Design review: a nanobody against an FAD-binding domain-containing protein

Target, an FAD-binding domain-containing protein from the Terrabacteria group (possibly one domain of it): MRDVGLKRGRLYELMHGGRGLLLDQTGRLSVAGWADRVDHVVDESRELDVPAVLLRPDGHVAWVGEDQQDLRVLLPKWFGAAVS
Starting binder, a nanobody of 122 residues: QVQLVESGGGVVQAGGSLRLSCAASGSGFRIRLMAWYRQAPGNVRRLVAAINEDLEPVNYEDSVRGRFTISRDNAENTVSLQMNSLKPEDTAIYYCNVIAVDLGTGLLYSSWGQGTQVTVSS

The two are predicted to dock like this:
């Protein structure tokens, strides 16, 4: 956990504006249908060392996982219906 | 920094039960999510179950749904996994994981336990 000042600033900025955030270490996930409400960041640094994390706008962790179907079932719970 | 100690692993007959426990210790963090992962021989580590700081389970692997129950005690910073109706394919090293906020920097990080072996004999 060294030299983390830039990442702290970036993470808070990404959560700014009441949006959700998917931190995706797998590079295989999609937030299509919710991109207007959820930012998607592919983080190859692997500082979290977990597959993917979905954050609510208040910073709470809503989900951790790696399966696209699980994510698609979960997203409406926190972010409403998909935009088709 | 958060330190994690797992316990409760062992050898059990198919159909049996085990309860895993993981205690988080240390200072300077707030735990946002606690989880169990497992790694079978020759396989990658995979998520088993996760529970958020509001004590709501947020994920279960399909193969354990209905058989495993994750629970969390925020006062003790402890996560448990009740494993019922165990099958030989549940044999793995089980790892505790947390996602935490460093209170000094405000950044998210994760931490892992050393793992506890669960062996289910047929």
């Amino acid at each position: 956990m060294r030299d983390v000042g830039l990442k702290r600033g970036r993470l808070y900025e990404l959560m700014h504006g009441g949006r959700g955030l998917l931190l995706d270490q797998t590079g295989r996930l999609s937030v299509a249908g919710w991109a207007d409400r959820v930012d998607h960041v592919v983080d190859e640094s692997r500082e979290l060392d977990v597959p993917a994390v979905l954050l609510r706008p208040d910073g709470h962790v809503a989900w951790v996982g790696e399966d696209q179907q699980d994510l698609r079932v979960l997203l409406p719970k926190w972010f409403g219906a998909a935009v088709s | 920094q958060v330190q994690l100690v797992e316990s409760g692993g062992g050898v059990v007959q198919a159909g049996g039960s085990l309860r895993l426990s993981c205690a988080a210790s240390g200072s300077g963090f707030r735990i946002r999510l606690m989880a169990w992962y497992r790694q079978a021989p020759g396989n990658v580590r995979r998520l088993v179950a996760a529970i958020n700081e509001d004590l709501e389970p947020v994920n279960y692997e399909d193969s354990v749904r209905g058989r495993f129950t994750i629970s969390r005690d925020n006062a003790e910073n402890t996560v448990s996994l009740q494993m019922n109706s165990l099958k030989p394919e549940d044999t793995a090293i089980y790892y505790c994981n947390v996602i935490a906020v460093d209170l000094g920097t405000g950044l998210l990080y994760s931490s892992w336990g050393q793992g506890t072996q669960v062996t289910v004999s047929s």

Residues are numbered sequentially along each chain as shown, not by an antibody scheme. Every statement about binding here comes from computed structure predictions, not from experiments.

The site on the target centers on an apolar stretch, Val61, Ala62, Trp63 and Val64, with Val53 and Leu55 on nearby strands. Around it lie a loop from Glu47 to Pro51, the Gly59-His60 turn, the N-terminal segment near Asp3 and Val4, and a helix carrying Leu11 and Tyr12. Charge is scattered around the site: Glu47, Asp49, Glu66 and Asp70 are acidic, while Arg10 and Arg56 are basic.

In the starting pose, the binder's CDR1 residue Leu33 sits against Val61 and Val64. CDR2 covers His60, Ala62 and Trp63, and CDR3 reaches Val53, Leu48 and the helix. Each round below applies its changes to the current lead, which at first is the starting binder.

Round 1. The changes are Ile99Arg/Gly106Arg, both in CDR3. Ile99 rests on the target's Val53, and Gly106 uses its backbone to hydrogen-bond Tyr12. The double change ranks far worse, so the starting binder remains the current lead. The predicted pose is too uncertain to read new contacts from. A long, charged side chain is probably a poor match for the apolar surroundings of Ile99, but the two arginines arrive together and their shares cannot be separated.

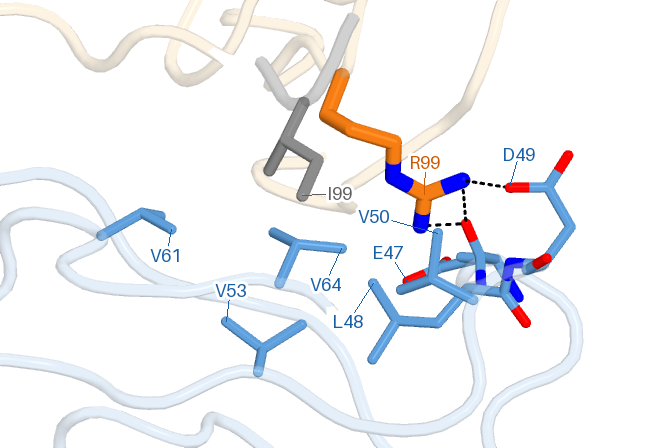
Ile99Arg near the target's Val50, Val53, Val61 and Val64, with the old side chain in gray, the new one in orange and target residues in blue. The close-ups each come from a single predicted structure, whose polar contacts are dashed; only those that persist from model to model count as bonds in the text.

Round 2. The change is Asn97Gly in CDR3. Asn97 only grazes the target's Val50. The variant ranks about level with the current lead and is not carried forward. Gly97 has no lasting contact, and the whole pose moves: Leu47 leaves Val64, and Val58 and Asn59 leave Trp63, while Tyr37 gains contacts with Asp49 and the Asn52 side chain hydrogen-bonds the backbone of Val61. Losses and gains may roughly offset each other, and Asn97 had little contact to give up.

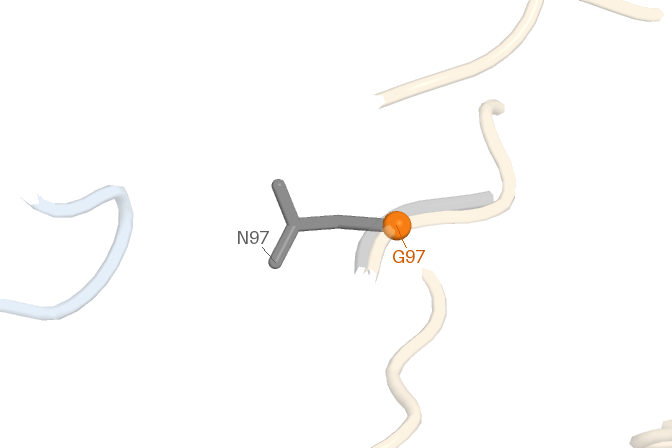
Asn97Gly, with the old binder laid onto the new pose; no target residue is close enough to be drawn.

Round 3. The changes are Asn59Leu/Ile99Trp. Asn59, in CDR2, lies against the target's Trp63, and its side chain hydrogen-bonds the backbone of Val64; Ile99 rests on Val53. The pair ranks far worse, and the current lead stays in place. No dependable pose emerges, so the new contacts are unknown. Leucine cannot make asparagine's hydrogen bond, and tryptophan is much bulkier than isoleucine. Either could contribute, and this round does not say which matters more.

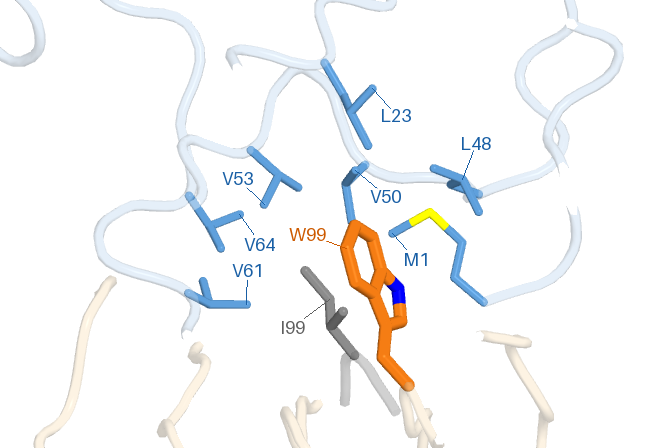
Ile99Trp near the target's Leu48, Val50, Val53, Val61 and Val64.

Round 4. The change is Leu33Glu in CDR1. Leu33 packs between the target's Val61 and Val64. Glutamate here ranks far worse and is dropped. The prediction does not settle on a trustworthy pose, so the fate of those contacts cannot be described. The likely reason is simple: a negative charge is poorly suited to a spot lined by two valines.

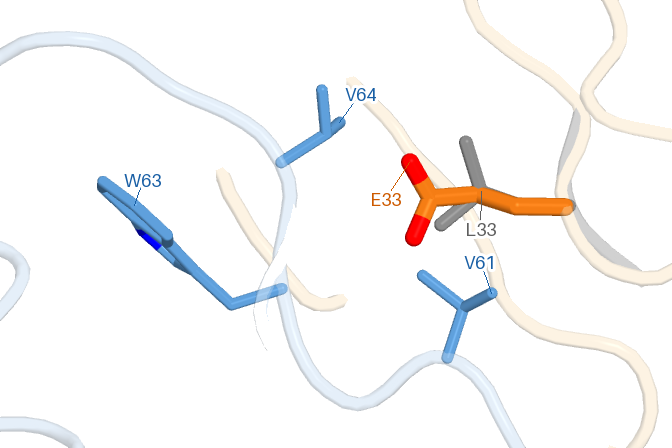
Leu33Glu near the target's Val61, Trp63 and Val64, with the variant laid onto the earlier design's pose.

Round 5. The change is Asn59Gly, which tests this CDR2 position alone. As before, Asn59 packs against Trp63 and hydrogen-bonds the backbone of Val64 through its side chain. The variant ranks worse, and the current lead is unchanged. Gly59 merely grazes Val64. New contacts appear elsewhere, including a salt bridge from the binder's Glu56 to the target's Arg56, but Ser110 loses its hydrogen bond to the backbone of Leu48. Glycine has no side chain to replace what asparagine supplied, which probably accounts for at least part of the drop.

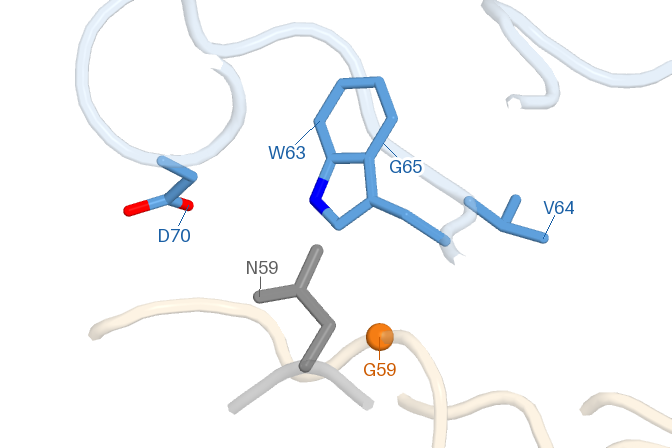
Asn59Gly near the target's Trp63, Val64, Gly65 and Asp70.

Round 6. The changes are Leu33Tyr/Gly104Tyr. Leu33 sits on the target's Val61 and Val64, whereas Gly104, in CDR3, has no steady contact. The combination ranks far worse and goes no further. With no reliable pose, neither tyrosine can be placed against the target. Tyrosine is larger and more polar than leucine, which may not suit the valine patch, but Gly104Tyr could share the blame.

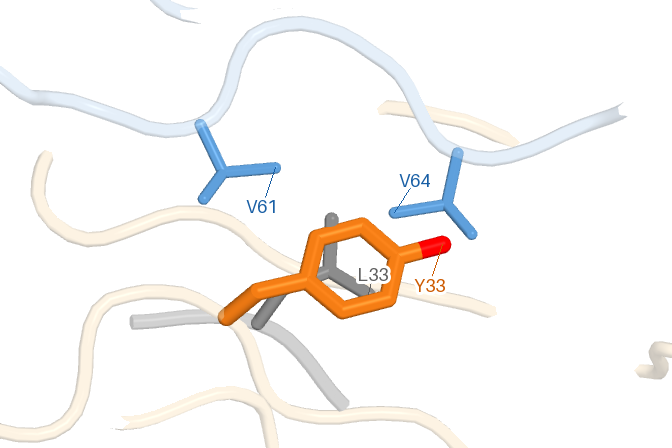
Leu33Tyr near the target's Val61 and Val64.

Round 7. The change is Gly106Ser in CDR3. The backbone of Gly106 hydrogen-bonds the target's Tyr12. The variant ranks about the same, so the current lead is kept. Ser106 no longer shows that bond and only skims Tyr12. Serine is still small, which may be why the position accepts it, and the Tyr12 bond does not appear to carry much weight by itself.

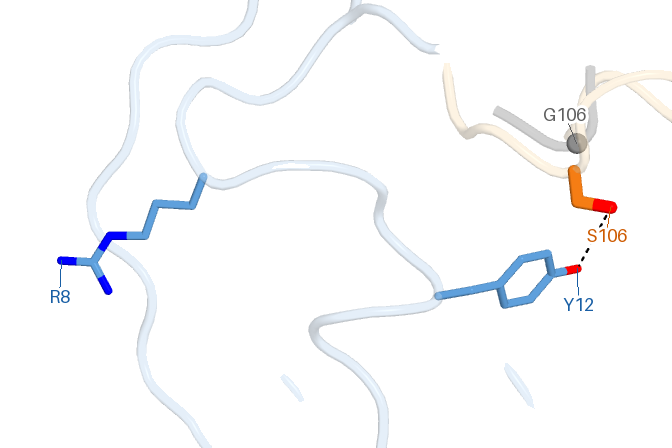
Gly106Ser near the target's Arg8 and Tyr12.

Round 8. The change is Leu33Gly. Here the side chain that covers the target's Val61 and Val64 is removed altogether. The result ranks far worse, and Leu33 stays in the lead. The predicted pose is again too unsure to interpret. Glycine offers no apolar side chain to the two valines, and that loss is the most likely explanation.

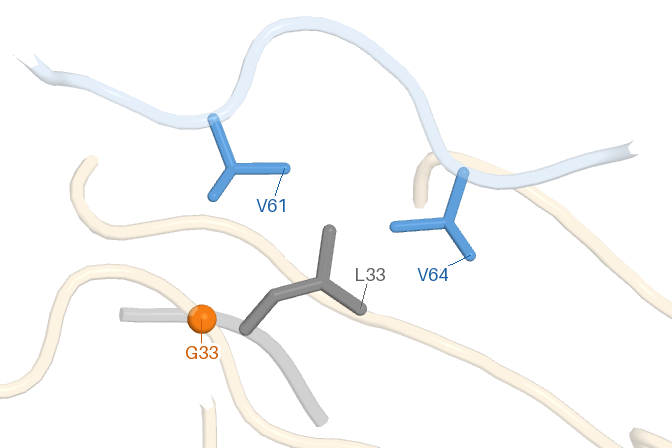
Leu33Gly near the target's Val61 and Val64.

Round 9. The change is Leu107Val in CDR3. Leu107 packs on the target's Arg8. The variant shows no real difference in ranking and is not adopted. Val107 has no steady contact, Asn59 no longer packs on Trp63, and the binder's Asp62 is no longer close to the like-charged Asp70. A shorter apolar side chain seems to be tolerated here, perhaps because the Arg8 contact contributes little.

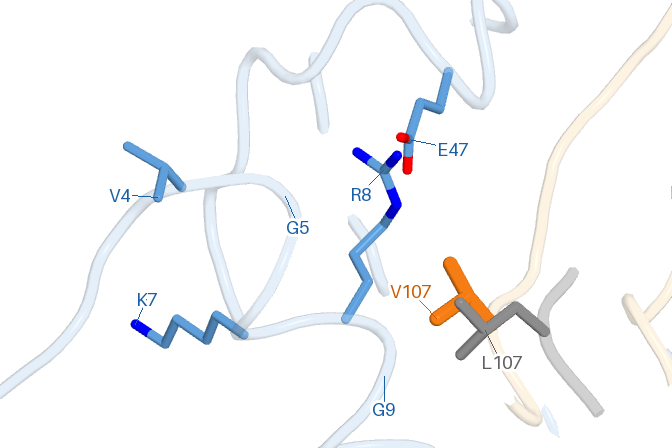
Leu107Val on the starting binder, near the target's Val4, Lys7, Arg8 and Glu47.

Round 10. The change is Ser110Pro, near the end of CDR3. Ser110 packs on the target's Leu48, and its side chain hydrogen-bonds that residue's backbone. Proline ranks worse, leaving the current lead as it was. Pro110 still packs on Leu48 but lacks the hydroxyl needed for the hydrogen bond, a plausible cause. Other contacts shift too: Asn59 leaves Trp63 and Leu108 leaves Leu11, while Glu56 gains a salt bridge to Arg56.

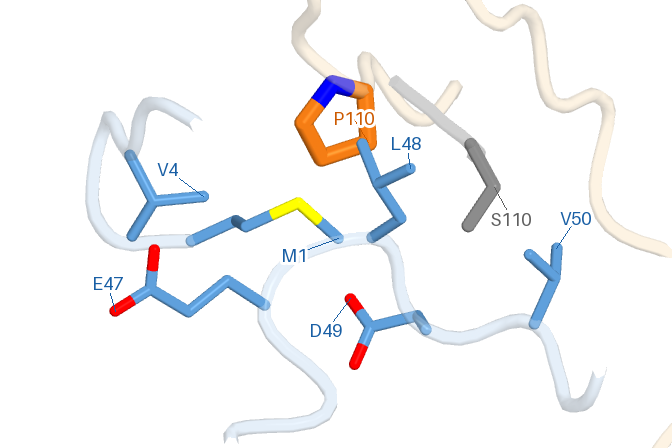
Ser110Pro near the target's Glu47, Leu48, Asp49 and Val50.

Round 11. The change is Leu107Glu. Leu107 has the same contact as in round 9, packing on the target's Arg8. Glutamate ranks on a par with the current lead and is not carried forward. The pose shifts, Glu107 ends up near the like-charged Glu47, and Asn59 again leaves Trp63. That a charge can replace leucine without a visible penalty suggests that this position does not depend on an apolar side chain.

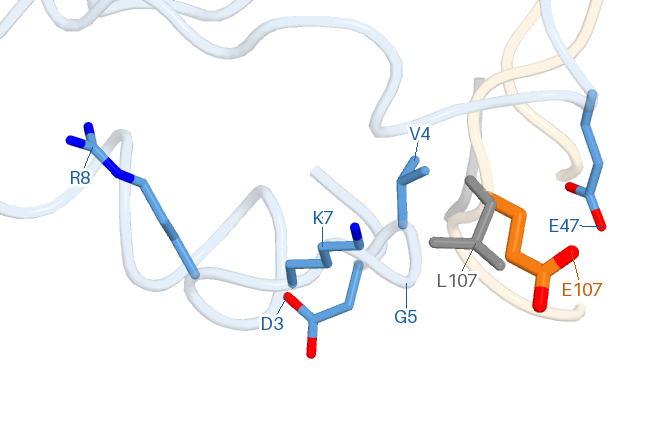
Leu107Glu near the target's Asp3, Lys7, Arg8 and Glu47.

Round 12. The change is Asp54Leu in CDR2. Asp54 just brushes the target's Arg56 and His60. Leucine ranks better, and the variant becomes the current lead. Leu54 now packs on His60. Nearby, the Asn52 side chain hydrogen-bonds the backbone of Val61, Glu56 forms a salt bridge with Arg56, and Val58 packs on Val61. An apolar side chain probably covers His60 more fully than a short, charged one, though the neighboring gains may matter as much.

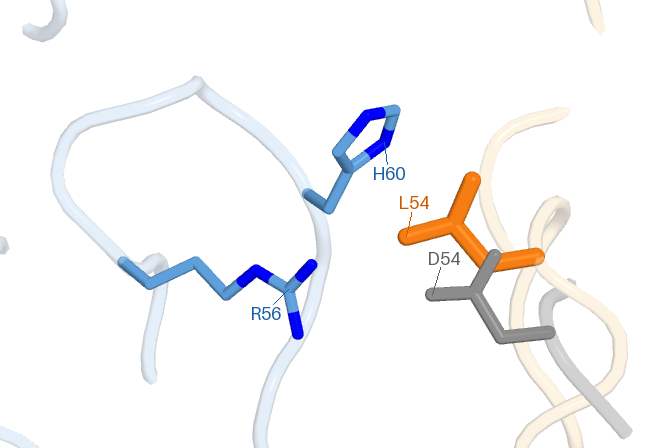
Asp54Leu near the target's Arg56 and His60.

Round 13. The change is Leu107Val, now on the lead that carries Leu54. In this pose Leu107 has only light contact with the target's Gly5 and Arg10. The ranking hardly moves, and Leu107 is retained. Val107 lightly touches Asp3 and Val4 instead. One faint set of contacts replaces another, which fits the lack of a clear effect.

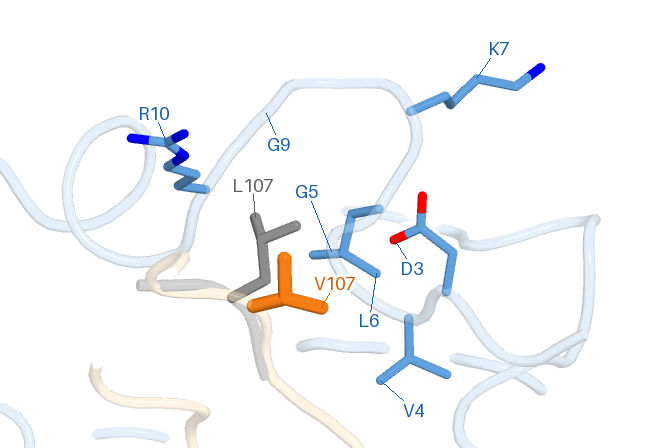
Leu107Val on the lead with Leu54, near the target's Asp3, Val4, Gly5 and Arg10.

Round 14. The change is Leu108Val in CDR3. Leu108 lightly touches the target's Val4, Leu11, Leu23 and Leu48. The variant ranks about equal to the current lead, which stands. Val108 packs on Leu11 and Leu48, while the binder's Arg46 loses a salt bridge with Glu66. Valine is also apolar, so it can probably serve the same leucine-rich surface.

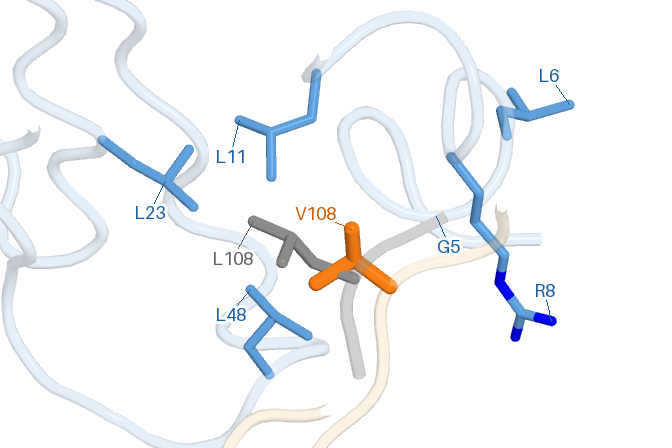
Leu108Val near the target's Leu11, Leu23 and Leu48.

Round 15. The changes are Glu53Gln/Asp102Lys. Glu53, in CDR2, packs on the target's His60 and hydrogen-bonds it; Asp102, in CDR3, lies near the like-charged Asp3. Together the changes rank worse, and neither is kept. Gln53 still packs on His60 but loses the hydrogen bond, and Lys102 finds no steady partner. Val58 also leaves Val61. Losing glutamate's charge beside His60 may hurt, but the paired change leaves this unproven.

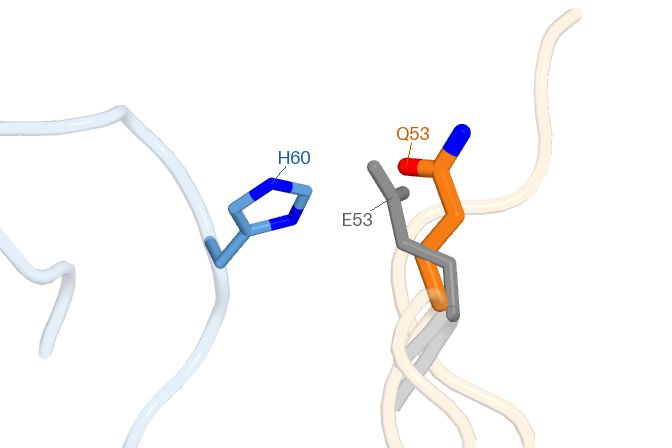
Glu53Gln near the target's His60.

Round 16. The changes are Leu33Ala/Ile99Val. Leu33 packs on the target's Val61 and Val64, and Ile99 now packs on Val50. The pair ranks better and becomes the current lead. Ala33 keeps Val61, the binder's Ala50 takes up packing on Val64, and Val99 moves to Leu48. Ser110 trades its side-chain bond to the Leu48 backbone for a backbone-to-backbone bond with Glu47. Smaller side chains that remain apolar may suit this surface, but the credit cannot be divided between the two.

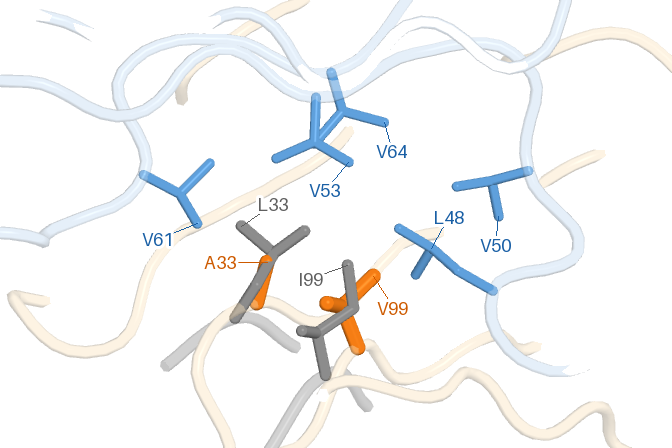
Leu33Ala/Ile99Val near the target's Leu48, Val50, Val53, Val61 and Val64.

Round 17. The change is Leu107Phe. Leu107 makes slight contact with the target's Leu6, Lys7 and Glu47. Phenylalanine ranks much the same, and the current lead does not change. Phe107 packs on Asp3, Gly9 and Arg10, but Val99 leaves Leu48 and Tyr109 leaves Glu47. The larger aromatic ring gains surface locally, perhaps offset by those losses.

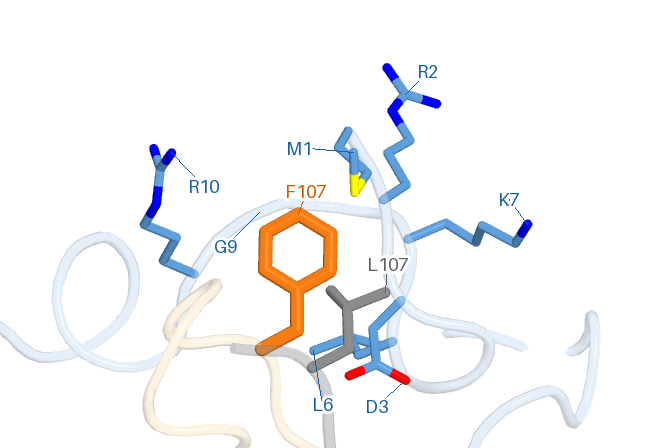
Leu107Phe near the target's Asp3, Lys7, Gly9 and Arg10.

Round 18. The change is Leu54Tyr. Leu54 packs on the target's His60. Tyrosine ranks worse, so Leu54 stays. Tyr54 both packs on His60 and hydrogen-bonds it, yet Glu56 loses its salt bridge with Arg56 and Val58 loses its packing on Val61. The bulkier, more polar side chain may gain locally at the expense of its neighbors.

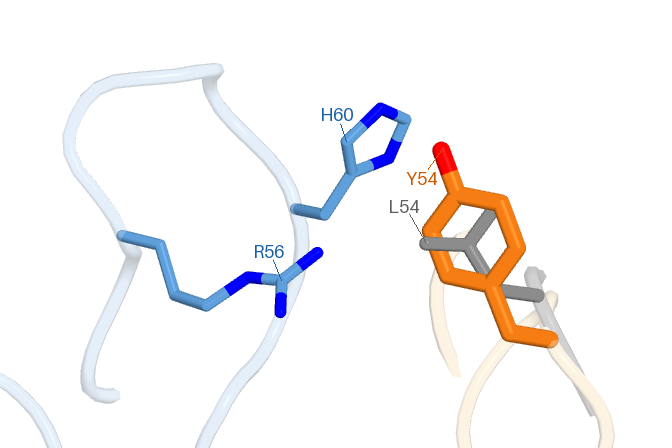
Leu54Tyr near the target's Arg56 and His60.

Round 19. The change is Arg32Leu in CDR1. The Arg32 side chain hydrogen-bonds the backbone of the target's Gly59. Leucine ranks better, and the variant becomes the current lead. Leu32 makes only light contact with Leu11, Leu55, Gly59 and Val61. Elsewhere, the backbone of Thr105 hydrogen-bonds Arg10, Leu107 packs on Arg10, and Ser110 regains its side-chain bond to the Leu48 backbone, while Val99 leaves Leu48. An apolar residue may suit these mostly apolar neighbors, but the contacts do not fully explain the gain.

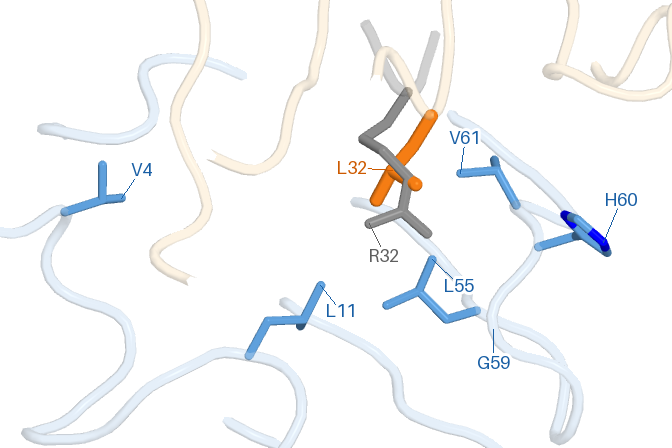
Arg32Leu near the target's Leu11, Leu55, Gly59, His60 and Val61.

The best design overall is the lead from round 19. It carries Arg32Leu, Leu33Ala, Asp54Leu and Ile99Val, ranks far better than the starting binder, and has a confidently predicted interface.

Final binder: QVQLVESGGGVVQAGGSLRLSCAASGSGFRILAMAWYRQAPGNVRRLVAAINELLEPVNYEDSVRGRFTISRDNAENTVSLQMNSLKPEDTAIYYCNVVAVDLGTGLLYSSWGQGTQVTVSS

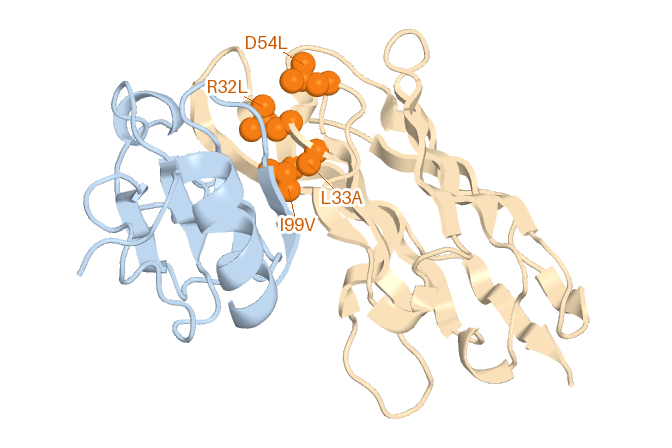
The whole final complex, with the target in pale blue, the binder in pale orange and the side chains that differ from the start as orange spheres.

What this target wants from a binder, as far as the predictions go, is a compact apolar center with a few well-placed polar contacts around it. At position 33, facing Val61, they favor a small apolar side chain. Alanine ranks well alongside Val99, while glutamate and glycine each rank far worse alone. Tyrosine also does badly, though only together with a second change. Position 99 seems to want a modest apolar residue such as valine; arginine and tryptophan both appear in failed pairs, so the case against them is suggestive rather than settled. Leucine is favored over arginine at position 32, on a single comparison.

Around His60, leucine at position 54 outranks both aspartate and tyrosine, so an added hydrogen bond is no guarantee of a better design. Glu53 is worth keeping beside it, although its replacement was tested only together with another change. Asn59 deserves protection: glycine alone ranks worse there. Its hydrogen bond to the Val64 backbone looks more important than its packing on Trp63, which disappears in several variants that hold their rank.

At position 110, serine is favored over proline, but its bond to the Leu48 backbone is not essential in every pose, since the round 16 design ranks better without it. Position 108 accepts leucine or valine against Leu11 and Leu48. Position 107 tolerates valine, glutamate and phenylalanine, and positions 97 and 106 tolerate glycine and serine respectively, so these are places to adjust other properties rather than to seek large gains.

Asn52, Glu56, Arg45 and Trp112 make polar contacts in the final model but were never changed, so their importance remains an open question. The main things to avoid are charge or an empty space against Val61 and Val64, and bulk or polarity at position 54 that disturbs the neighboring CDR2 contacts.